# Shaping a nanobody against a DUF433 domain-containing protein

The target is a DUF433 domain-containing protein, possibly just one domain of it: MRHQAVKDKAPIHPYISRKKEICDGSPIIKRTRVRVIDIAIEYDRLGYSPDQIADAHPHLGLFQIHDALSYYYEHQEELDAEIASRKKALAELRREFVPKPEEPGE

The starting nanobody, numbered sequentially rather than by an antibody scheme: EVQLVESGGGLVQPGRSLTLSCAASGFTISGYIMGWYRQAPGKQRELVAAILGGLTEYADSVKGRFTISRDNAKNSIYLQMNSLRPEDTALYYCAAKKISGSREKYWGQGTQVTVSS

Structure prediction before any mutation:
Amino acid sequence: MRHQAVKDKAPIHPYISRKKEICDGSPIIKRTRVRVIDIAIEYDRLGYSPDQIADAHPHLGLFQIHDALSYYYEHQEELDAEIASRKKALAELRREFVPKPEEPGE
Amino acid sequence: EVQLVESGGGLVQPGRSLTLSCAASGFTISGYIMGWYRQAPGKQRELVAAILGGLTEYADSVKGRFTISRDNAKNSIYLQMNSLRPEDTALYYCAAKKISGSREKYWGQGTQVTVSS
Repeated sequence: MRHQAVKDKAPIHPYISRKKEICDGSPIIKRTRVRVIDIAIEYDRLGYSPDQIADAHPHLGLFQIHDALSYYYEHQEELDAEIASRKKALAELRREFVPKPEEPGE
Repeated sequence: EVQLVESGGGLVQPGRSLTLSCAASGFTISGYIMGWYRQAPGKQRELVAAILGGLTEYADSVKGRFTISRDNAKNSIYLQMNSLRPEDTALYYCAAKKISGSREKYWGQGTQVTVSS
């Protein structure tokens, strides 16, 4: 029981990766551009079941969806902060003014 | 080549509904903040609704009446507009912005919505 299982660095999420050039290093499902936080939002915020999420992402299997949810809960503090940051970015669009079209249009 | 093509605009009476559609090509919408903006004559273009993944944001004037949605399989977003009012009359634009990097936005040609009794 004293063995160092917690110290092992073996991958425990075989379908999740981070690559800086993809989605700014946000965790994604391997070989896709689907972020772990996308799956987490659909499940936690929108209330979709894993089956409904799979229907919305026809190139994903339930293995990948469940792996993403597992990863999300293991890293929840970090990923919730990322979600909050993206929500803030969306809210800031409300204050953005787009320059008017050329004067003759007003 | 990036393209955004809006459709679904028209002339409707107050209180009625319309659904706008925007089909994207040349990129996958899942990597972008997608949104609807509108511009009435003599006014600045303003945000109506935006969507990033499952996260949404709405202008105060349309909350409870308009709903933005996305369909990743059709690479499209939609705007369901209920309880339309004359002040919703505007040219409606679909827009896309990368989540990171440039401040540049891509715009569609616009679709006219006219609400008149």

None of these binders has been made or tested; all structures and binding effects are predictions.

## CDR2 and CDR3 along the target helix

The first design makes the replacement Y58D in CDR2, where the binder's Tyr58 only grazes target Arg94. The result is a predicted loss, and the starting sequence remains the current lead. The variant cannot be placed reliably on the target, so contacts offer no explanation, though the tyrosine may help support the nanobody's own structure.

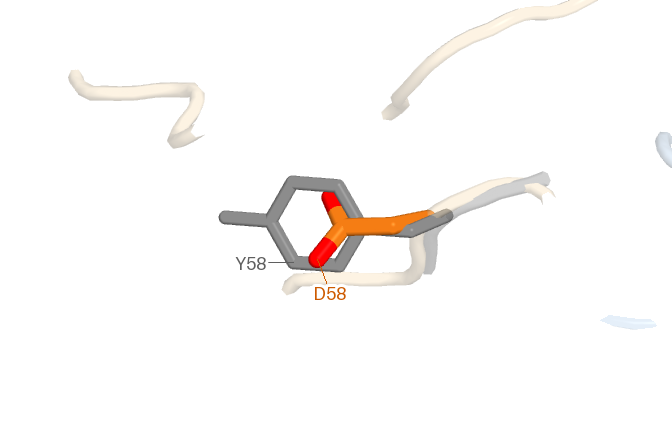
Y58D laid onto the earlier pose, with the old side chain gray and the new one orange; target residues, blue in other close-ups, are too distant to appear. In every panel, a dashed line is a polar contact in that particular model; the text counts only contacts that most of the models share.

L52D replaces a CDR2 leucine that rests against target Arg86 and Leu90. It is predicted to stabilize the complex, and this design becomes the current lead. Asp52 still touches target Leu90 and forms salt bridges with target Arg35 and Arg86. A carboxylate probably suits this site because it complements two positive charges, which leucine cannot do.

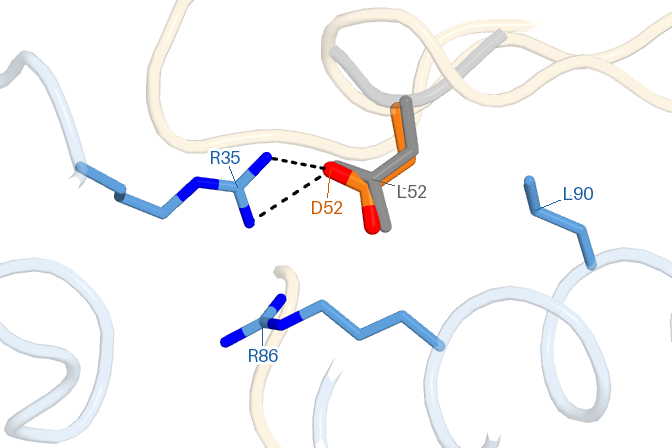
L52D with target Arg35, Arg86 and Leu90.

In CDR3, I99L and S100F come together. The binder's Ile99 lies against target Arg86, and its Ser100 against target Asp24. Predicted binding is essentially unchanged, and neither replacement is kept. Leu99 touches target Arg86 and Ala89, while Phe100 stays beside target Asp24. A hydrophobic ring may have little to offer an acidic neighbor.

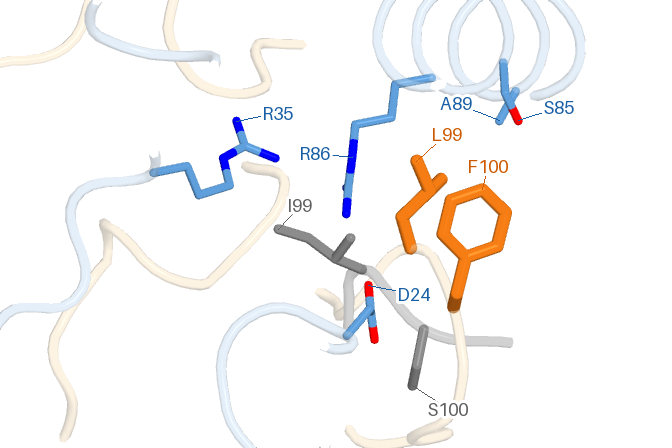
I99L and S100F with target Asp24, Arg35, Ser85, Arg86 and Ala89.

L55M alters a CDR2 leucine nestled among target Ile41, Ile83, Arg86 and Lys87. The prediction is about level with the current lead, so leucine stays. Met55 keeps these partners except Ile83; elsewhere, binder Ser30 settles against target Arg33 and binder Asp52 against target Arg86. Methionine, flexible and similar in volume, seems to do much the same job.

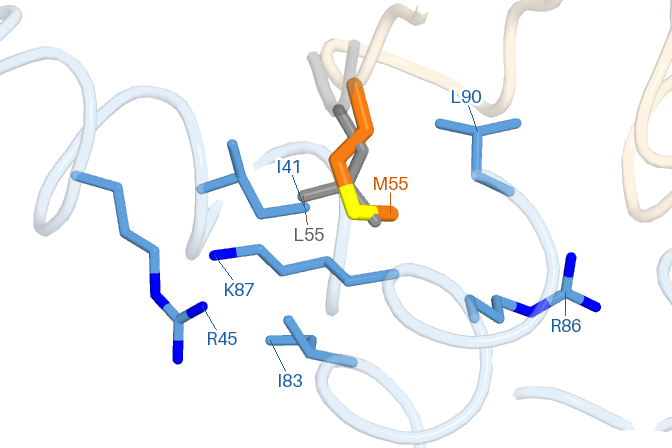
L55M among target Ile41, Ile83, Arg86 and Lys87.

The next design pairs D52T with E57M, both in CDR2. Asp52 bridges target Arg35 and Arg86, while Glu57 lies along target Leu90, Ala91 and Arg94 and forms a salt bridge with that arginine. A large predicted loss follows, and the pair is dropped. No dependable pose emerges. Removing both negative charges from a surface facing arginines is a plausible cause, but the two effects cannot be separated.

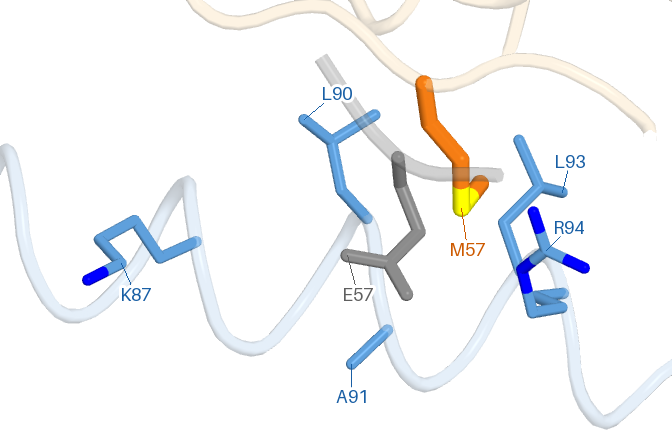
E57M with target Lys87, Leu90, Ala91, Leu93 and Arg94.

## CDR1, CDR2 and the target loop around Arg33

I33H and D52Q change two binder residues that touch target Leu90: Ile33 in CDR1 and the salt-bridging Asp52. Together they are predicted to diminish binding, and the current lead stands. His33 reaches target Leu90 and Leu93. Gln52 hydrogen-bonds to target Arg35 but makes neither salt bridge. Binder Tyr37 and Arg45 also lose touch with target Val98, as does binder Ile99 with target Arg86. A neutral amide is probably a poor substitute for the charge, although the histidine may contribute.

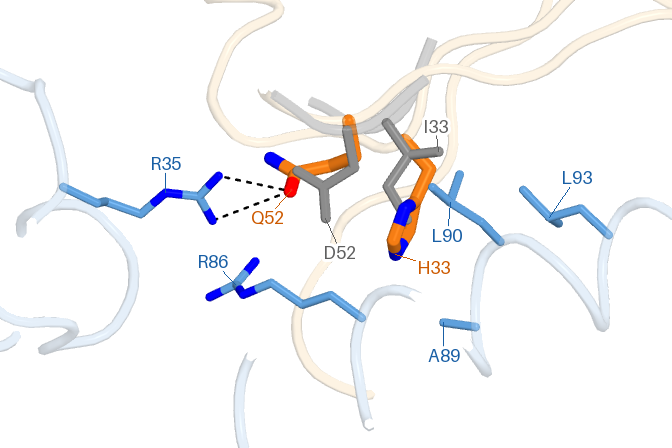
D52Q and I33H with target Arg35, Arg86, Leu90 and Leu93.

S30V and Y32R both fall in CDR1, where Ser30 just brushes target Arg33 and Tyr32 has no consistent target partner. This is a predicted gain, and both enter the current lead. Val30 lies against target Arg33 and makes a backbone hydrogen bond to it. In CDR3, Arg103 gains contact with target Glu96, while Ile99 leaves target Arg86. Closer seating of CDR1 may explain the gain. Binder Arg32 puts a positive charge near target Arg33, normally unfavorable, but neither replacement is assessed alone.

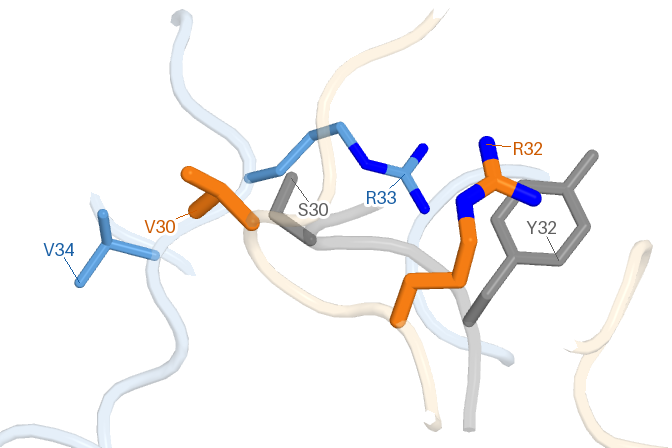
S30V and Y32R with target Arg33 and Val34.

L55W returns to the CDR2 leucine among target Ile41, Ile83, Arg86 and Lys87. It is predicted to destabilize the complex severely and is discarded. Trp55 touches the same residues, yet binder Val30 loses its hydrogen bond to target Arg33, and binder Glu57 its close packing with target Arg94. The bulky indole probably shifts the nanobody, so the cost appears away from the replacement itself.

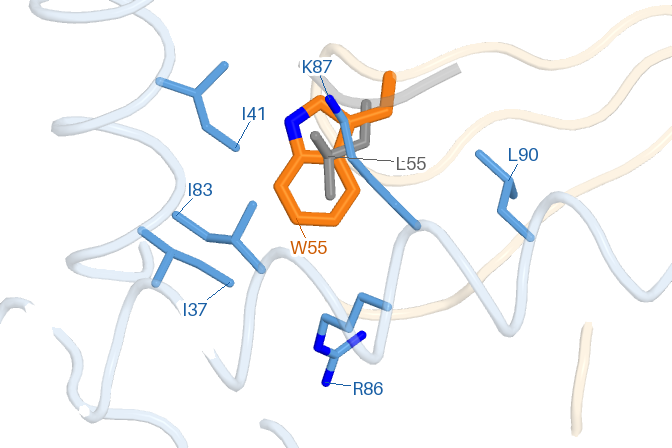
L55W among target Ile37, Ile41, Ile83, Arg86, Lys87 and Leu90.

T28Q lengthens a CDR1 residue that makes only glancing contact with target Arg33. Predicted binding hardly moves, and Thr28 is retained. Gln28 rests against that arginine, and binder Ile33 gains contact with target Leu90. Added contact at what seems to be the rim of the interface need not add stability.

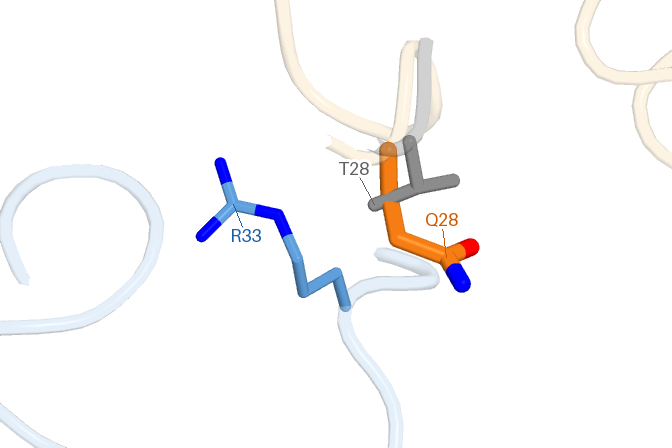
T28Q beside target Arg33.

G53D gives a side chain to a CDR2 glycine that skims target Arg35 and Asp38. The outcome is a predicted loss, so glycine stays. Asp53 forms a salt bridge with target Arg35 but also presses against the negative target Asp38, and binder Val30 loses its hydrogen bond to target Arg33. Repulsion and crowding likely outweigh the new ion pair.

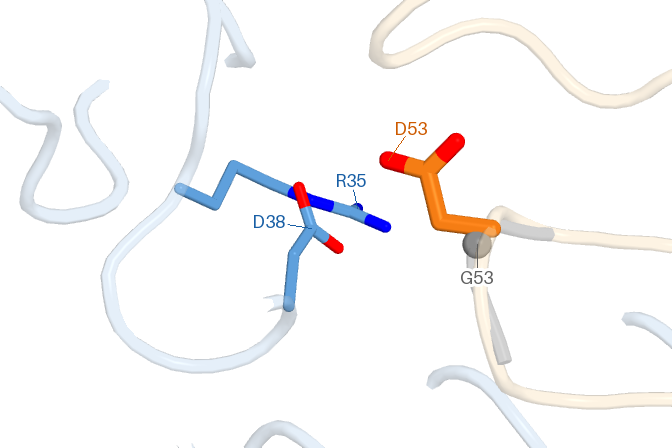
G53D with target Arg35 and Asp38.

## The surface facing target Arg86 and Leu90

D52G and Y58F remove the side chain that bridges target Arg35 and Arg86, along with the hydroxyl of the tyrosine near target Arg94. Predicted binding falls sharply, and neither is carried forward. The model gives no trustworthy arrangement of the complex. The missing carboxylate is the likelier cause, though a role for the hydroxyl cannot be excluded.

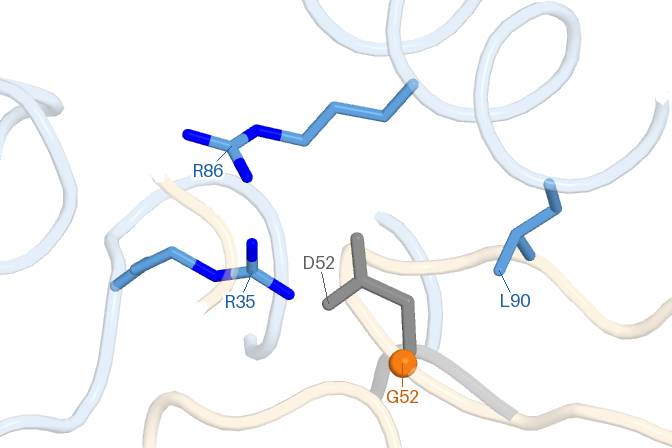
D52G laid onto the earlier pose, with target Arg35, Arg86 and Leu90.

Another design combines D52N and E57M, at the binder acids paired with target Arg35 and Arg86 and with target Arg94, respectively. It brings a large predicted loss and is set aside. Asn52 hydrogen-bonds to target Arg35 and Met57 touches target Leu90 and Arg94, but their salt bridges are gone, and binder Leu47 loses contact with target Arg94. Asparagine has nearly the shape of aspartate, which suggests that charge matters, although Met57 may share the responsibility.

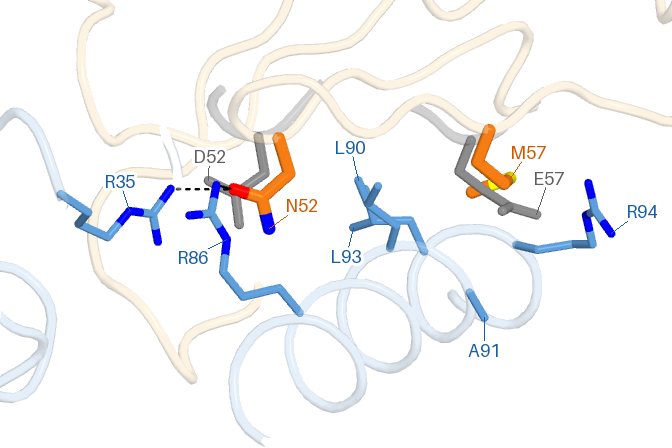
E57M and D52N with target Arg35, Arg86, Leu90 and Arg94.

E57I and S100E alter the CDR2 glutamate lying along target Leu90, Ala91 and Arg94, and the CDR3 serine that now hydrogen-bonds to target Asp24. The pair is predicted to boost binding and joins the current lead. Ile57 keeps the same neighbors without the salt bridge. Glu100 touches target Cys23 and forms a salt bridge with target Arg86, despite sitting near the acidic target Asp24. Binder Gly31 gains a backbone hydrogen bond to target Arg33, and binder Ala50 meets target Leu90. The gain could come from hydrophobic packing, the new ion pair or both. Either way, an acid at binder position 57 appears dispensable here.

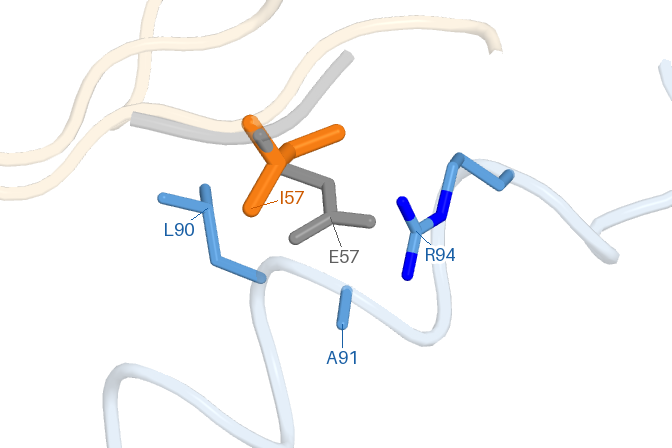
E57I with target Leu90, Ala91 and Arg94.

I33M and L55E change binder Ile33, in faint contact with target Leu90 and Leu93, and binder Leu55, which sits against target Ile41, Arg86 and Lys87. They are predicted to destabilize the complex and are not kept. Met33 engages both target leucines more fully. Glu55 forms a salt bridge with target Arg45 and still touches target Lys87, but leaves the other two partners. Binder Ile57 also comes away from target Arg94. Lost nonpolar packing probably costs more than the salt bridge returns, though the methionine's share is unknown.

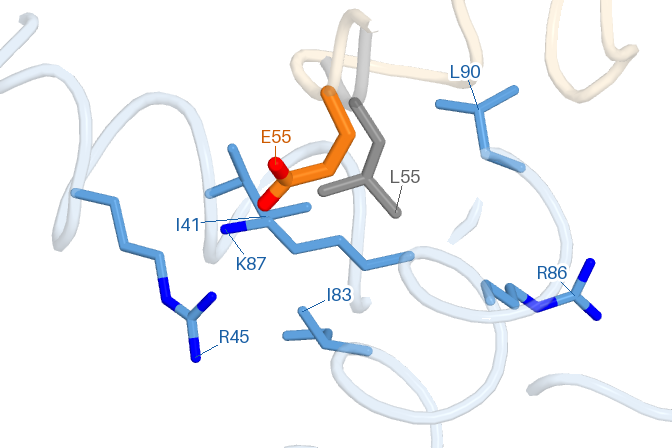
L55E among target Ile41, Arg45, Ile83, Arg86 and Lys87.

V30S and D52L restore two starting residues. In the current lead, Val30 touches target Arg33 and Val34, and Asp52 bridges target Arg35 and Arg86. The predicted loss is large, so valine and aspartate remain. Ser30 scarcely reaches the target, while Leu52 lies against target Arg86 and Leu90 without salt bridges. Both CDR1 backbone hydrogen bonds to target Arg33 vanish. New contacts, including a salt bridge from binder Lys97 to target Glu96, apparently cannot compensate.

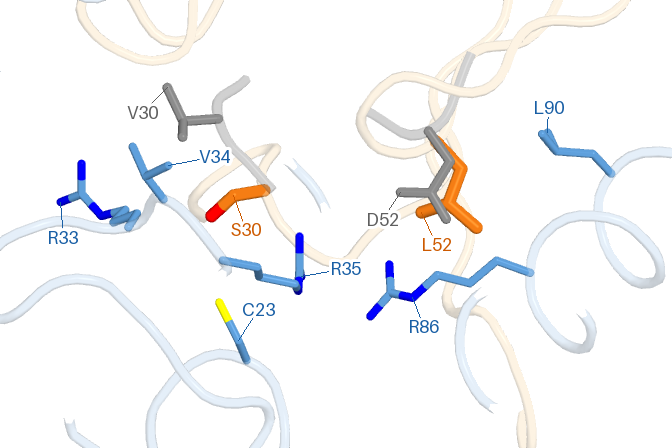
D52L and V30S with target Arg33, Val34, Arg35, Arg86 and Leu90.

D52E adds one methylene to the binder aspartate that pairs with target Arg35 and Arg86 and touches target Leu90. It is predicted to diminish binding greatly, and Asp52 is retained. Glu52 keeps all those interactions, but binder Val30 and Gly31 lose their backbone hydrogen bonds to target Arg33. The longer side chain probably holds CDR1 away from the target, so length seems to matter as well as charge.

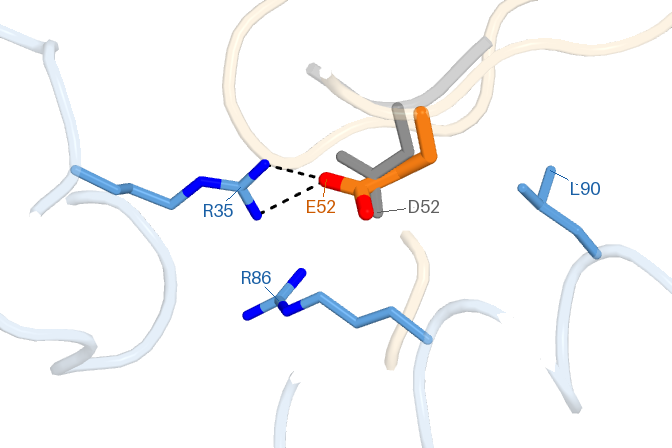
D52E with target Arg35, Arg86 and Leu90.

## The whole interface

The best design overall carries S30V, Y32R, L52D, E57I and S100E. It shows a large predicted gain over the start, and its interface is modelled with confidence.

Its sequence is: EVQLVESGGGLVQPGRSLTLSCAASGFTIVGRIMGWYRQAPGKQRELVAAIDGGLTIYADSVKGRFTISRDNAKNSIYLQMNSLRPEDTALYYCAAKKIEGSREKYWGQGTQVTVSS

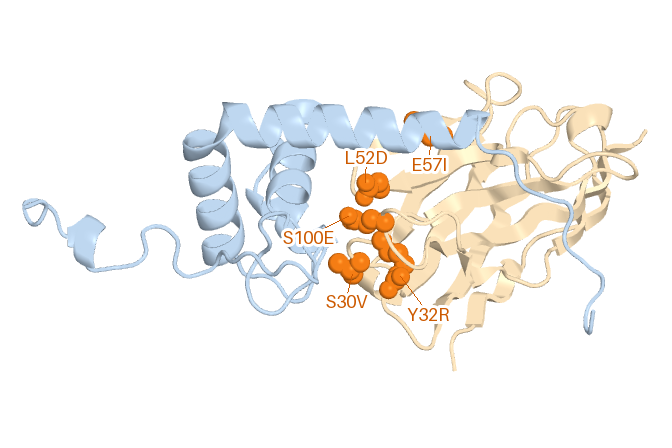
The final complex, with the target pale blue, the binder pale orange and the side chains that differ from the start as orange spheres.

Above all, the predictions favor a short acid at binder position 52, between target Arg35 and Arg86. They also favor a medium-sized hydrophobic residue, leucine or methionine, at position 55 beside target Ile41, and a CDR1 close enough for backbone hydrogen bonds to target Arg33. Binder Val30 with Arg32, and Ile57 with Glu100, are supported as pairs rather than individually. The latter pair puts a nonpolar side chain on the target helix and another acid by target Arg86. The binder's unchanged Tyr37, Arg45 and Trp107 cover target Val98, and its Lys105 pairs with target Glu96, but their importance is not probed.

On the binder, the predictions disfavor glutamate at 52, aspartate at 53 or 58, and tryptophan at 55. Paired replacements also argue against a neutral residue at 52 or an acid at 55. A salt bridge is expected to help only when it leaves the neighboring packing and backbone hydrogen bonds in place.